How does a small protein grip a surface where greasy side chains lie among charged ones? It has to cover the nonpolar atoms without stripping water from a charge and leaving it unpaired. That is the problem posed by this patch of helices and loops on ribosomal RNA large subunit methyltransferase H from a Gracilibacteria bacterium. Every structure and binding effect described here is computed, and none is measured.

The target sequence is: MIKIYIFVDSYKHFENSIKEYEKRLGKDIELIKIKPSKKTDSNSIIIDETNLLKEKLKKEKAYKVVLNPNGKSFQTETFLDFVERKKLNYGNLVFCVGGAYGFDYKLLKSSIDFEMKLGDFTMPHSLALLVLLEQIYRIQMMKKGTSYHK

Our starting design, a helical minibinder of 68 residues, is: HKLTEAEKKAEIAVLNARLDRLQARLLQVLKEYSKADKGGKKEKIAEADQVALQKMEAYQQIADIRAQ

Predicted complex (target, then binder):
Amino acid sequence: MIKIYIFVDSYKHFENSIKEYEKRLGKDIELIKIKPSKKTDSNSIIIDETNLLKEKLKKEKAYKVVLNPNGKSFQTETFLDFVERKKLNYGNLVFCVGGAYGFDYKLLKSSIDFEMKLGDFTMPHSLALLVLLEQIYRIQMMKKGTSYHK
Amino acid sequence: HKLTEAEKKAEIAVLNARLDRLQARLLQVLKEYSKADKGGKKEKIAEADQVALQKMEAYQQIADIRAQ
């Protein structure tokens, strides 16, 4: 089971593609939207959203991955291996996508197991979610295409 | 009535080339997004959305061919 936390009010322009990916991934994923902080100061937003994520993660029995622009990137096949091994070893895998300002990663560190990046450029959080869903879909299709039994 | 292994490889190669072009377009859209004003940013977001859907279809087509 893969669960994805995303801090967003709405997907807006990505609504169609996110819904289609969610439909096709079906029971393999669960998207959990968390309402962004209503504060106006970026530091206060970061701390609020980080603390709220930490509280959500206390209830998760899973391997916990946060998207961080300074995290580790994967090639397609290494991402497949990563996801399958963590699901095997931990049963569940959780991805965390931040809002407009991201998280306080120092504060978050005690609540997570791994920091991952999607690429070498900055992107809006809804697009980051879409790219993550596309990566998960790609590896699931690779599994189906290579699922010839031993 | 089924594709040969050579035909499967040829079709998958075409789909992988399409995926490469779509990925290059996505990267270009992201560069344009970073430079755009508010209206242009919305347009680039919509374009990235369309690219994501086209990639999803290509991944599905590859999986379907491999399952034959």

Each mutant is made from the best design so far, the current lead. Mutations and numbered positions always belong to the binder.

Binder L27, in the first helix, rests against target F121. If the current lead acquires L to I at position 27, which way does binding move?

Prediction: Probably nowhere, so the lead stands. Isoleucine also meets F121, which suggests that either branching pattern serves this contact.

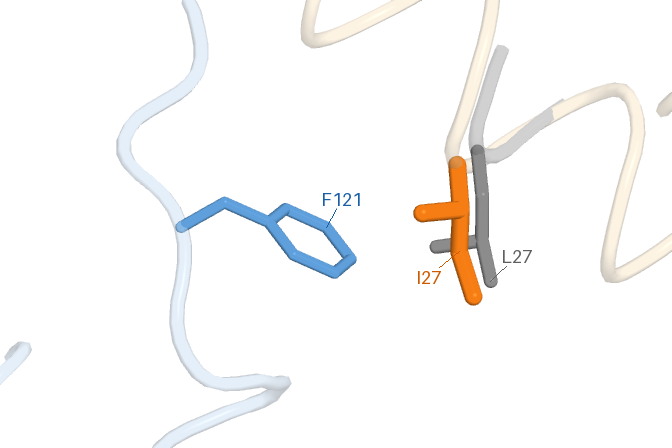
L to I at position 27 beside target F121, with the old side chain gray, the new one orange and target residues blue. Here and below, any dashes link polar atoms that lie close in one sampled model; the text goes by what most predictions agree on, which may be fewer bonds.

In the second helix, binder Y59 hydrogen bonds to target E134 and lies against E134, Y137, R138 and M141. Does Y to W at position 59 do anything to binding at all?

Prediction: Not really; it is modelled as neutral and is not kept. Tryptophan also donates a hydrogen bond to E134 and covers Y137, R138 and M141, apparently doing much the same job.

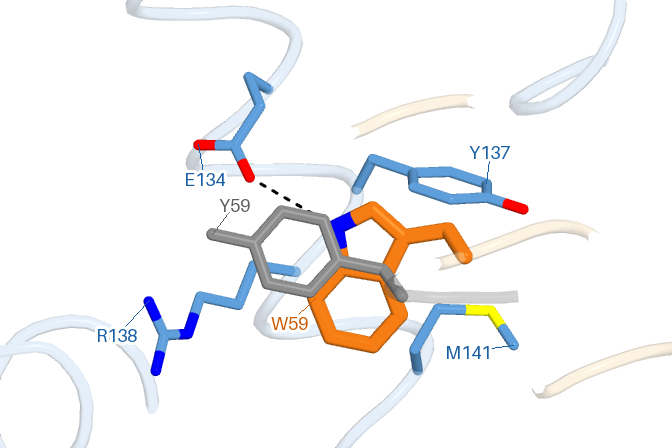
Y to W at position 59, with target E134, Y137, R138 and M141.

Binder Y33, in the first helix, leans on P124 in a target loop. How should we rate the effect of Y to F at position 33 on affinity?

Prediction: No discernible effect is expected, and tyrosine stays. Phenylalanine keeps the proline contact, so the hydroxyl seems to add little.

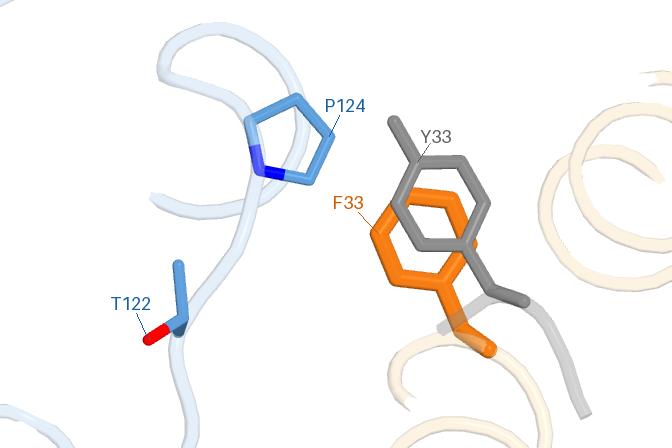
Y to F at position 33, with target T122 and P124.

One turn away, binder L30 sits against target F121 and L127. Suppose the lead takes L to R at position 30: where does binding go?

Prediction: Downward, most likely, so leucine stays. The mutant cannot be placed reliably on the target, leaving no contacts to interpret. A plausible cause is the cost of pushing a charge against nonpolar side chains.

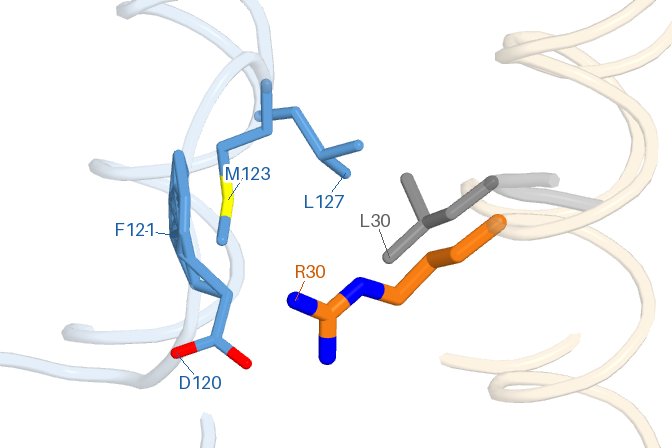
L to R at position 30, with target D120, F121, M123 and L127.

Binder I45, in the second helix, touches the target loop residues H13 and F14. Does I to A at position 45 make any difference?

Prediction: Not really; computed binding is about level, and the lead is unchanged. Alanine keeps F14 and loses H13, suggesting that isoleucine's extra bulk earns little in this design.

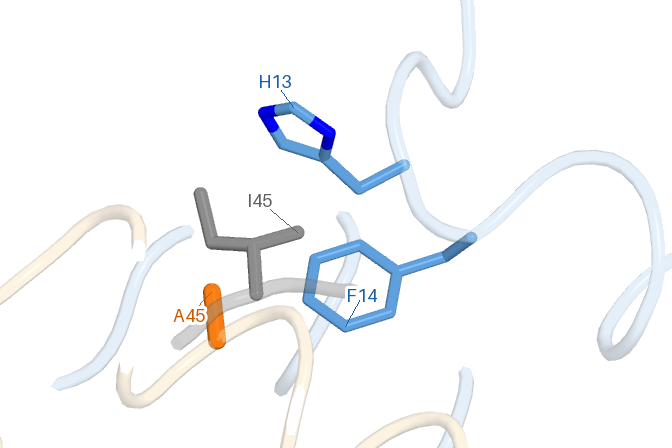
I to A at position 45, with target H13 and F14.

Take that same isoleucine, against target H13 and F14. What does I to L at position 45 do to affinity?

Prediction: Modelled affinity increases, and this mutant becomes the current lead. Leucine holds both contacts and reaches target P124, while binder L30 picks up target M123. Since leucine and isoleucine are isomers, the gain probably comes from shape.

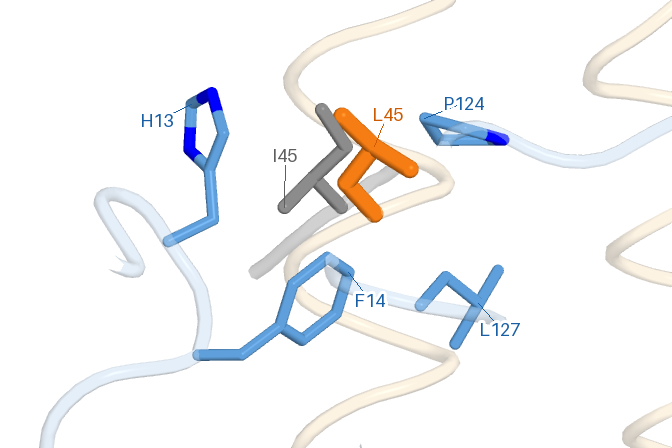
I to L at position 45, with target H13, F14, P124 and L127.

Binder L30 now touches target F121 and M123. Binder M56, in the second helix, meets target E20, Y21, R24 and Y137, and binder Y59 still engages target E134, Y137, R138 and M141. Given L to P at position 30, M to G at position 56 and Y to L at position 59, which way does binding move?

Prediction: Sharply downward, most likely, and the mutations are dropped. The binder shifts on the target. Proline meets target M123 and L127, glycine makes only backbone hydrogen bonds to Y21 and R24, and leucine touches Y137 and R138. Binder D20 gains a salt bridge to target R138, while binder E57 loses one to target R24. Proline and glycine both tend to destabilize helices, but we cannot assign the blame to any one mutation.

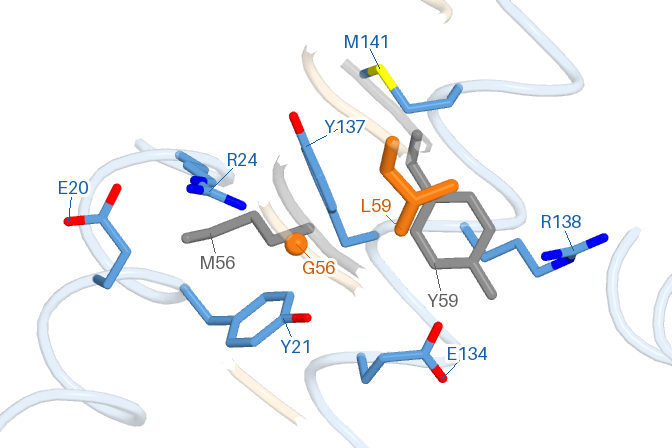
Y to L at position 59 and M to G at position 56, with target E20, Y21, R24, E134, Y137, R138 and M141.

Binder L53, in the second helix, rests on target S17. Does L to S at position 53 affect binding at all?

Prediction: Not really; it is computed to be neutral, and leucine stays. Serine finds no lasting contact. Elsewhere, polar contacts are traded, with binder Q60 switching its hydrogen bond from target Y137 to R24. Either leucine contributes little or the rearrangement compensates.

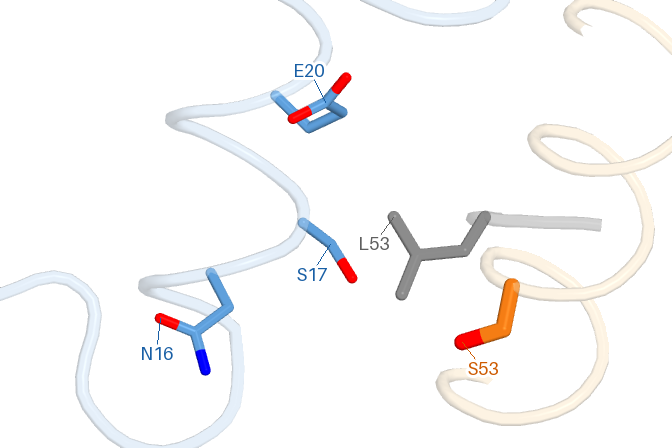
L to S at position 53, with target N16, S17 and E20.

Binder L26, in the first helix, has no consistent contact with the target. How does affinity respond to L to W at position 26?

Prediction: Affinity is expected to increase, and we have a new lead. Tryptophan spans target L130, V131 and E134. Neighbouring contacts adjust, with binder L30 trading target M123 for V131 and binder L45 leaving target P124. The large indole probably bridges a gap that leucine leaves open.

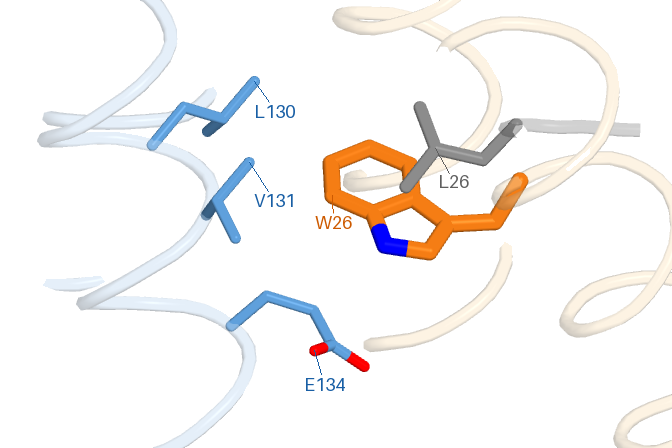
L to W at position 26, with target L130, V131 and E134.

Binder M56 lies among target S17, E20, Y21, R24 and Y137, its backbone hydrogen bonded to R24 and Y137. If we make M to I at position 56, where does binding head?

Prediction: It probably stays flat, and methionine remains. Isoleucine touches all of these except S17, though without the hydrogen bonds. A nonpolar side chain of similar size appears sufficient.

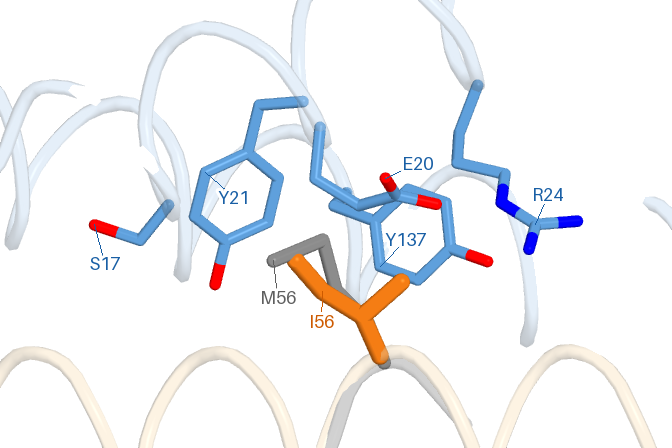
M to I at position 56, with target S17, E20, Y21, R24 and Y137.

Binder W26 covers target L130, V131 and E134. Does W to F at position 26 change anything?

Prediction: Yes, it greatly weakens modelled binding, so tryptophan stays. Phenylalanine reaches only V131, and binder L30 loses its own contact with that target residue. An aromatic ring alone seems insufficient; tryptophan's reach is the likely advantage over both phenylalanine and leucine.

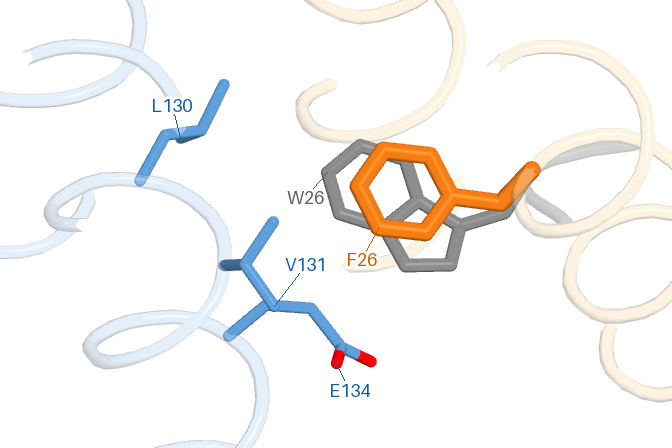
W to F at position 26, with target L130, V131 and E134.

Binder L30 touches target F121, L127 and V131. In the second helix, binder A48 grazes target F14, L127 and L130, and binder M56 sits among target S17, E20, Y21, R24 and Y137. What happens to affinity with L to M at position 30, A to G at position 48 and M to F at position 56?

Prediction: Computed affinity decreases steeply, and the lead stands. No dependable bound arrangement emerges, so contacts cannot explain the loss. Glycine may loosen the helix or phenylalanine may crowd its neighbours, but these effects are not separated.

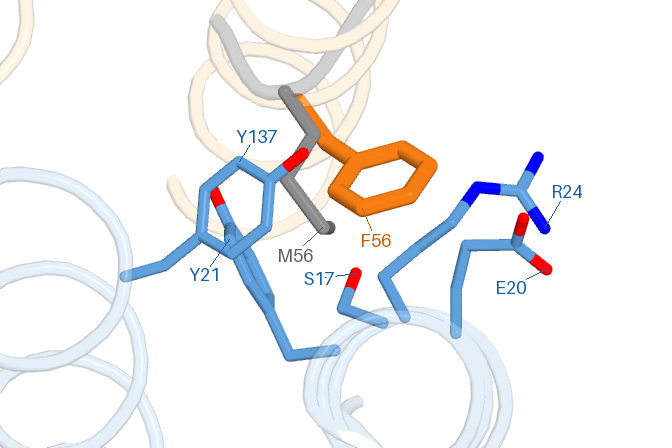
M to F at position 56, with target S17, E20, Y21, R24 and Y137.

Along the second helix, binder D49 touches target F14 and hydrogen bonds to the side chain and backbone of target S17. Binder Y59 lies on target Y137, R138 and M141, and binder A63 just brushes target M141. With D to E at position 49, Y to F at position 59 and A to L at position 63, which way does binding go?

Prediction: Upward, most likely, and all three enter the current lead. Glutamate keeps the hydrogen bonds and also nestles against S17. Phenylalanine meets target Y137, M141 and T146, leucine reaches target M141, K144 and T146, and binder I62 joins them on T146. Broader nonpolar coverage may explain the gain, though the credit belongs to the set.

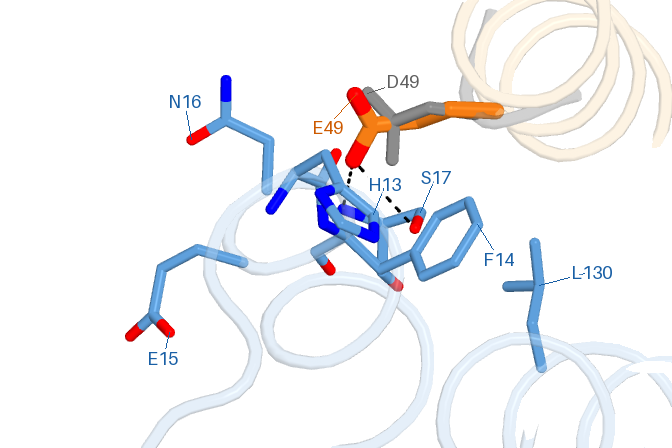
D to E at position 49, with target H13, F14, E15, N16, S17 and L130.

Binder S34, in the first helix, skims target T122. Binder L53 touches target S17 and E20, and binder F59 touches target Y137, M141 and T146. Do S to D at position 34, L to F at position 53 and F to S at position 59 together alter binding?

Prediction: Yes, they are expected to weaken it, and none is kept. Aspartate lightly touches target D120, F121 and T122, phenylalanine adds target N16, and serine loses T146. Removing the ring at position 59 could be costly, as could placing an acid near D120.

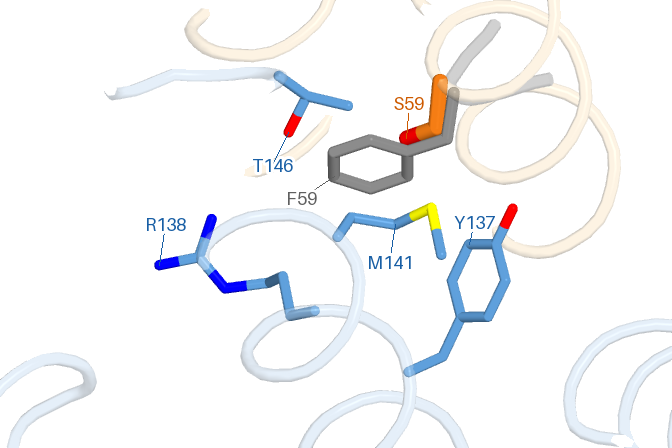
F to S at position 59, with target Y137, R138, M141 and T146.

Binder K55, in the second helix, forms a salt bridge with target E134 but sits near the positive target R138. What is the effect on affinity of K to H at position 55?

Prediction: Modelled affinity decreases, so lysine stays. Histidine lies against target Y137 and R138 and hydrogen bonds to R138, as binder Q23 now does, but the salt bridge is gone. That charge pair seems worth more than the new contacts.

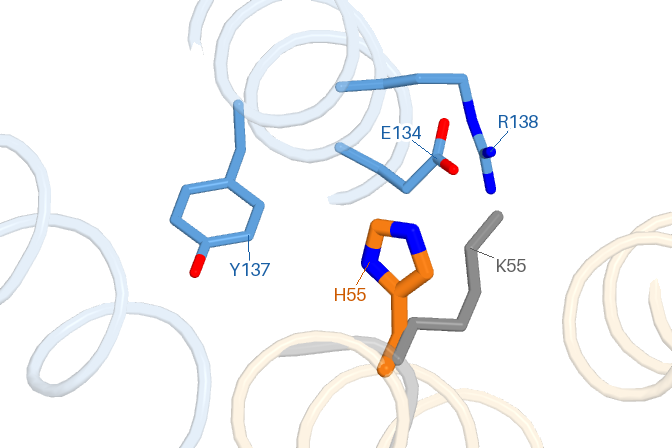
K to H at position 55, with target E134, Y137 and R138.

Binder E57, on the same helix, makes only glancing contact with target R24. Were the lead to acquire E to D at position 57, where would binding move?

Prediction: Probably nowhere, and glutamate stays. Aspartate carries the same charge and touches R24 just as lightly, so length seems unimportant here.

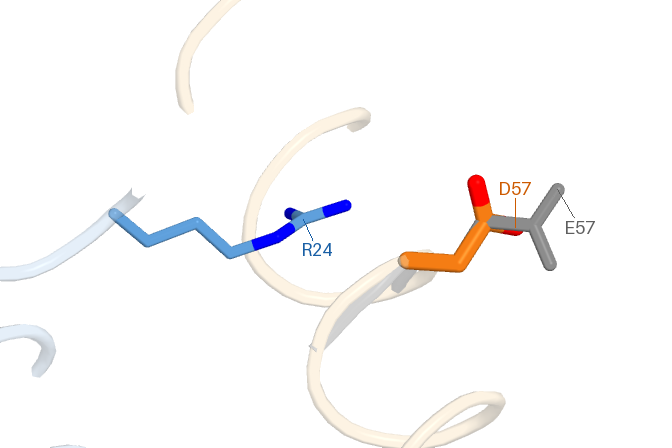
E to D at position 57, with target R24.

Binder L45 now sits against target H13, F14 and L127. Does L to A at position 45 do anything to binding?

Prediction: Yes, it weakens computed binding severely, and leucine stays. Alanine keeps H13 and F14 but misses L127. Binder L30 also loses target V131, and binder E49 loses target F14 and its hydrogen bond to the S17 backbone. Recall that alanine is neutral in place of isoleucine in the starting design. Leucine probably supplies a fit that neither offers, and the interface around it may now depend on that fit.

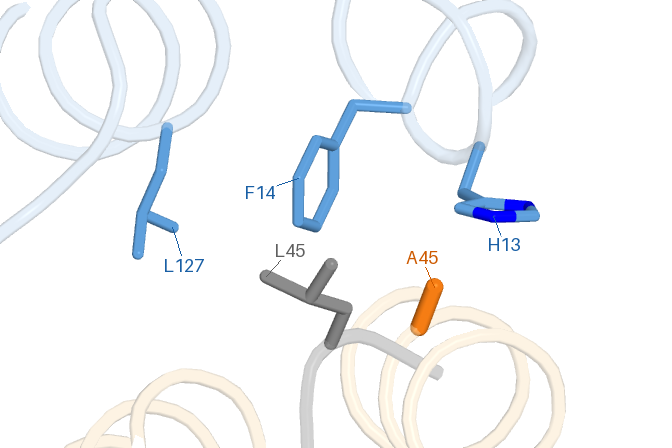
L to A at position 45, with target H13, F14 and L127.

The best design overall carries L to W at position 26, I to L at position 45, D to E at position 49, Y to F at position 59 and A to L at position 63. It is predicted to bind far better than the starting design, with a confidently modelled interface.

Its sequence is: HKLTEAEKKAEIAVLNARLDRLQARWLQVLKEYSKADKGGKKEKLAEAEQVALQKMEAFQQILDIRAQ

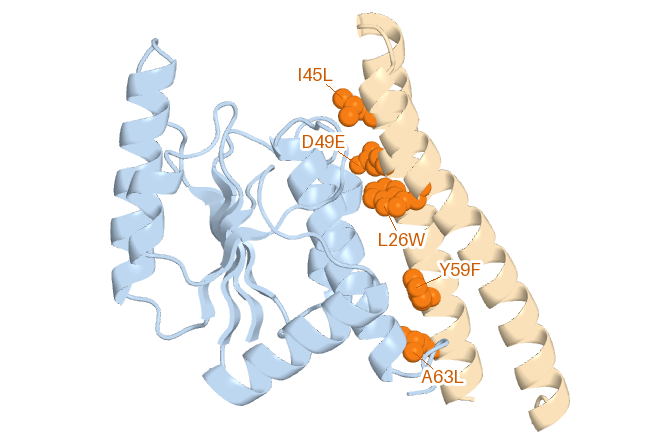
The whole final complex, with the target pale blue, the binder pale orange and side chains that differ from the start as orange spheres.

So what does this target want from a binder? The predictions favor a closely fitted nonpolar centre: tryptophan at position 26 over target L130, V131 and E134, leucine at position 30 against target F121, L127 and V131, and leucine at position 45 against target H13, F14 and L127. Beside it, they favor lysine at position 55 to pair with target E134, and accept methionine or isoleucine at position 56. As a group, they favor glutamate at position 49 bonding to target S17, with an aromatic ring at position 59 and leucine at position 63 covering target M141 and T146. Conservative changes at positions 27, 33 and 57 make little predicted difference, as does serine at position 53.

The predictions disfavor shrinking the tryptophan at position 26 or the leucine at position 45, putting arginine at position 30, and giving up the salt bridge at position 55. On the less direct evidence of combined mutations, they also argue against proline or glycine within the helices and against losing the ring at position 59.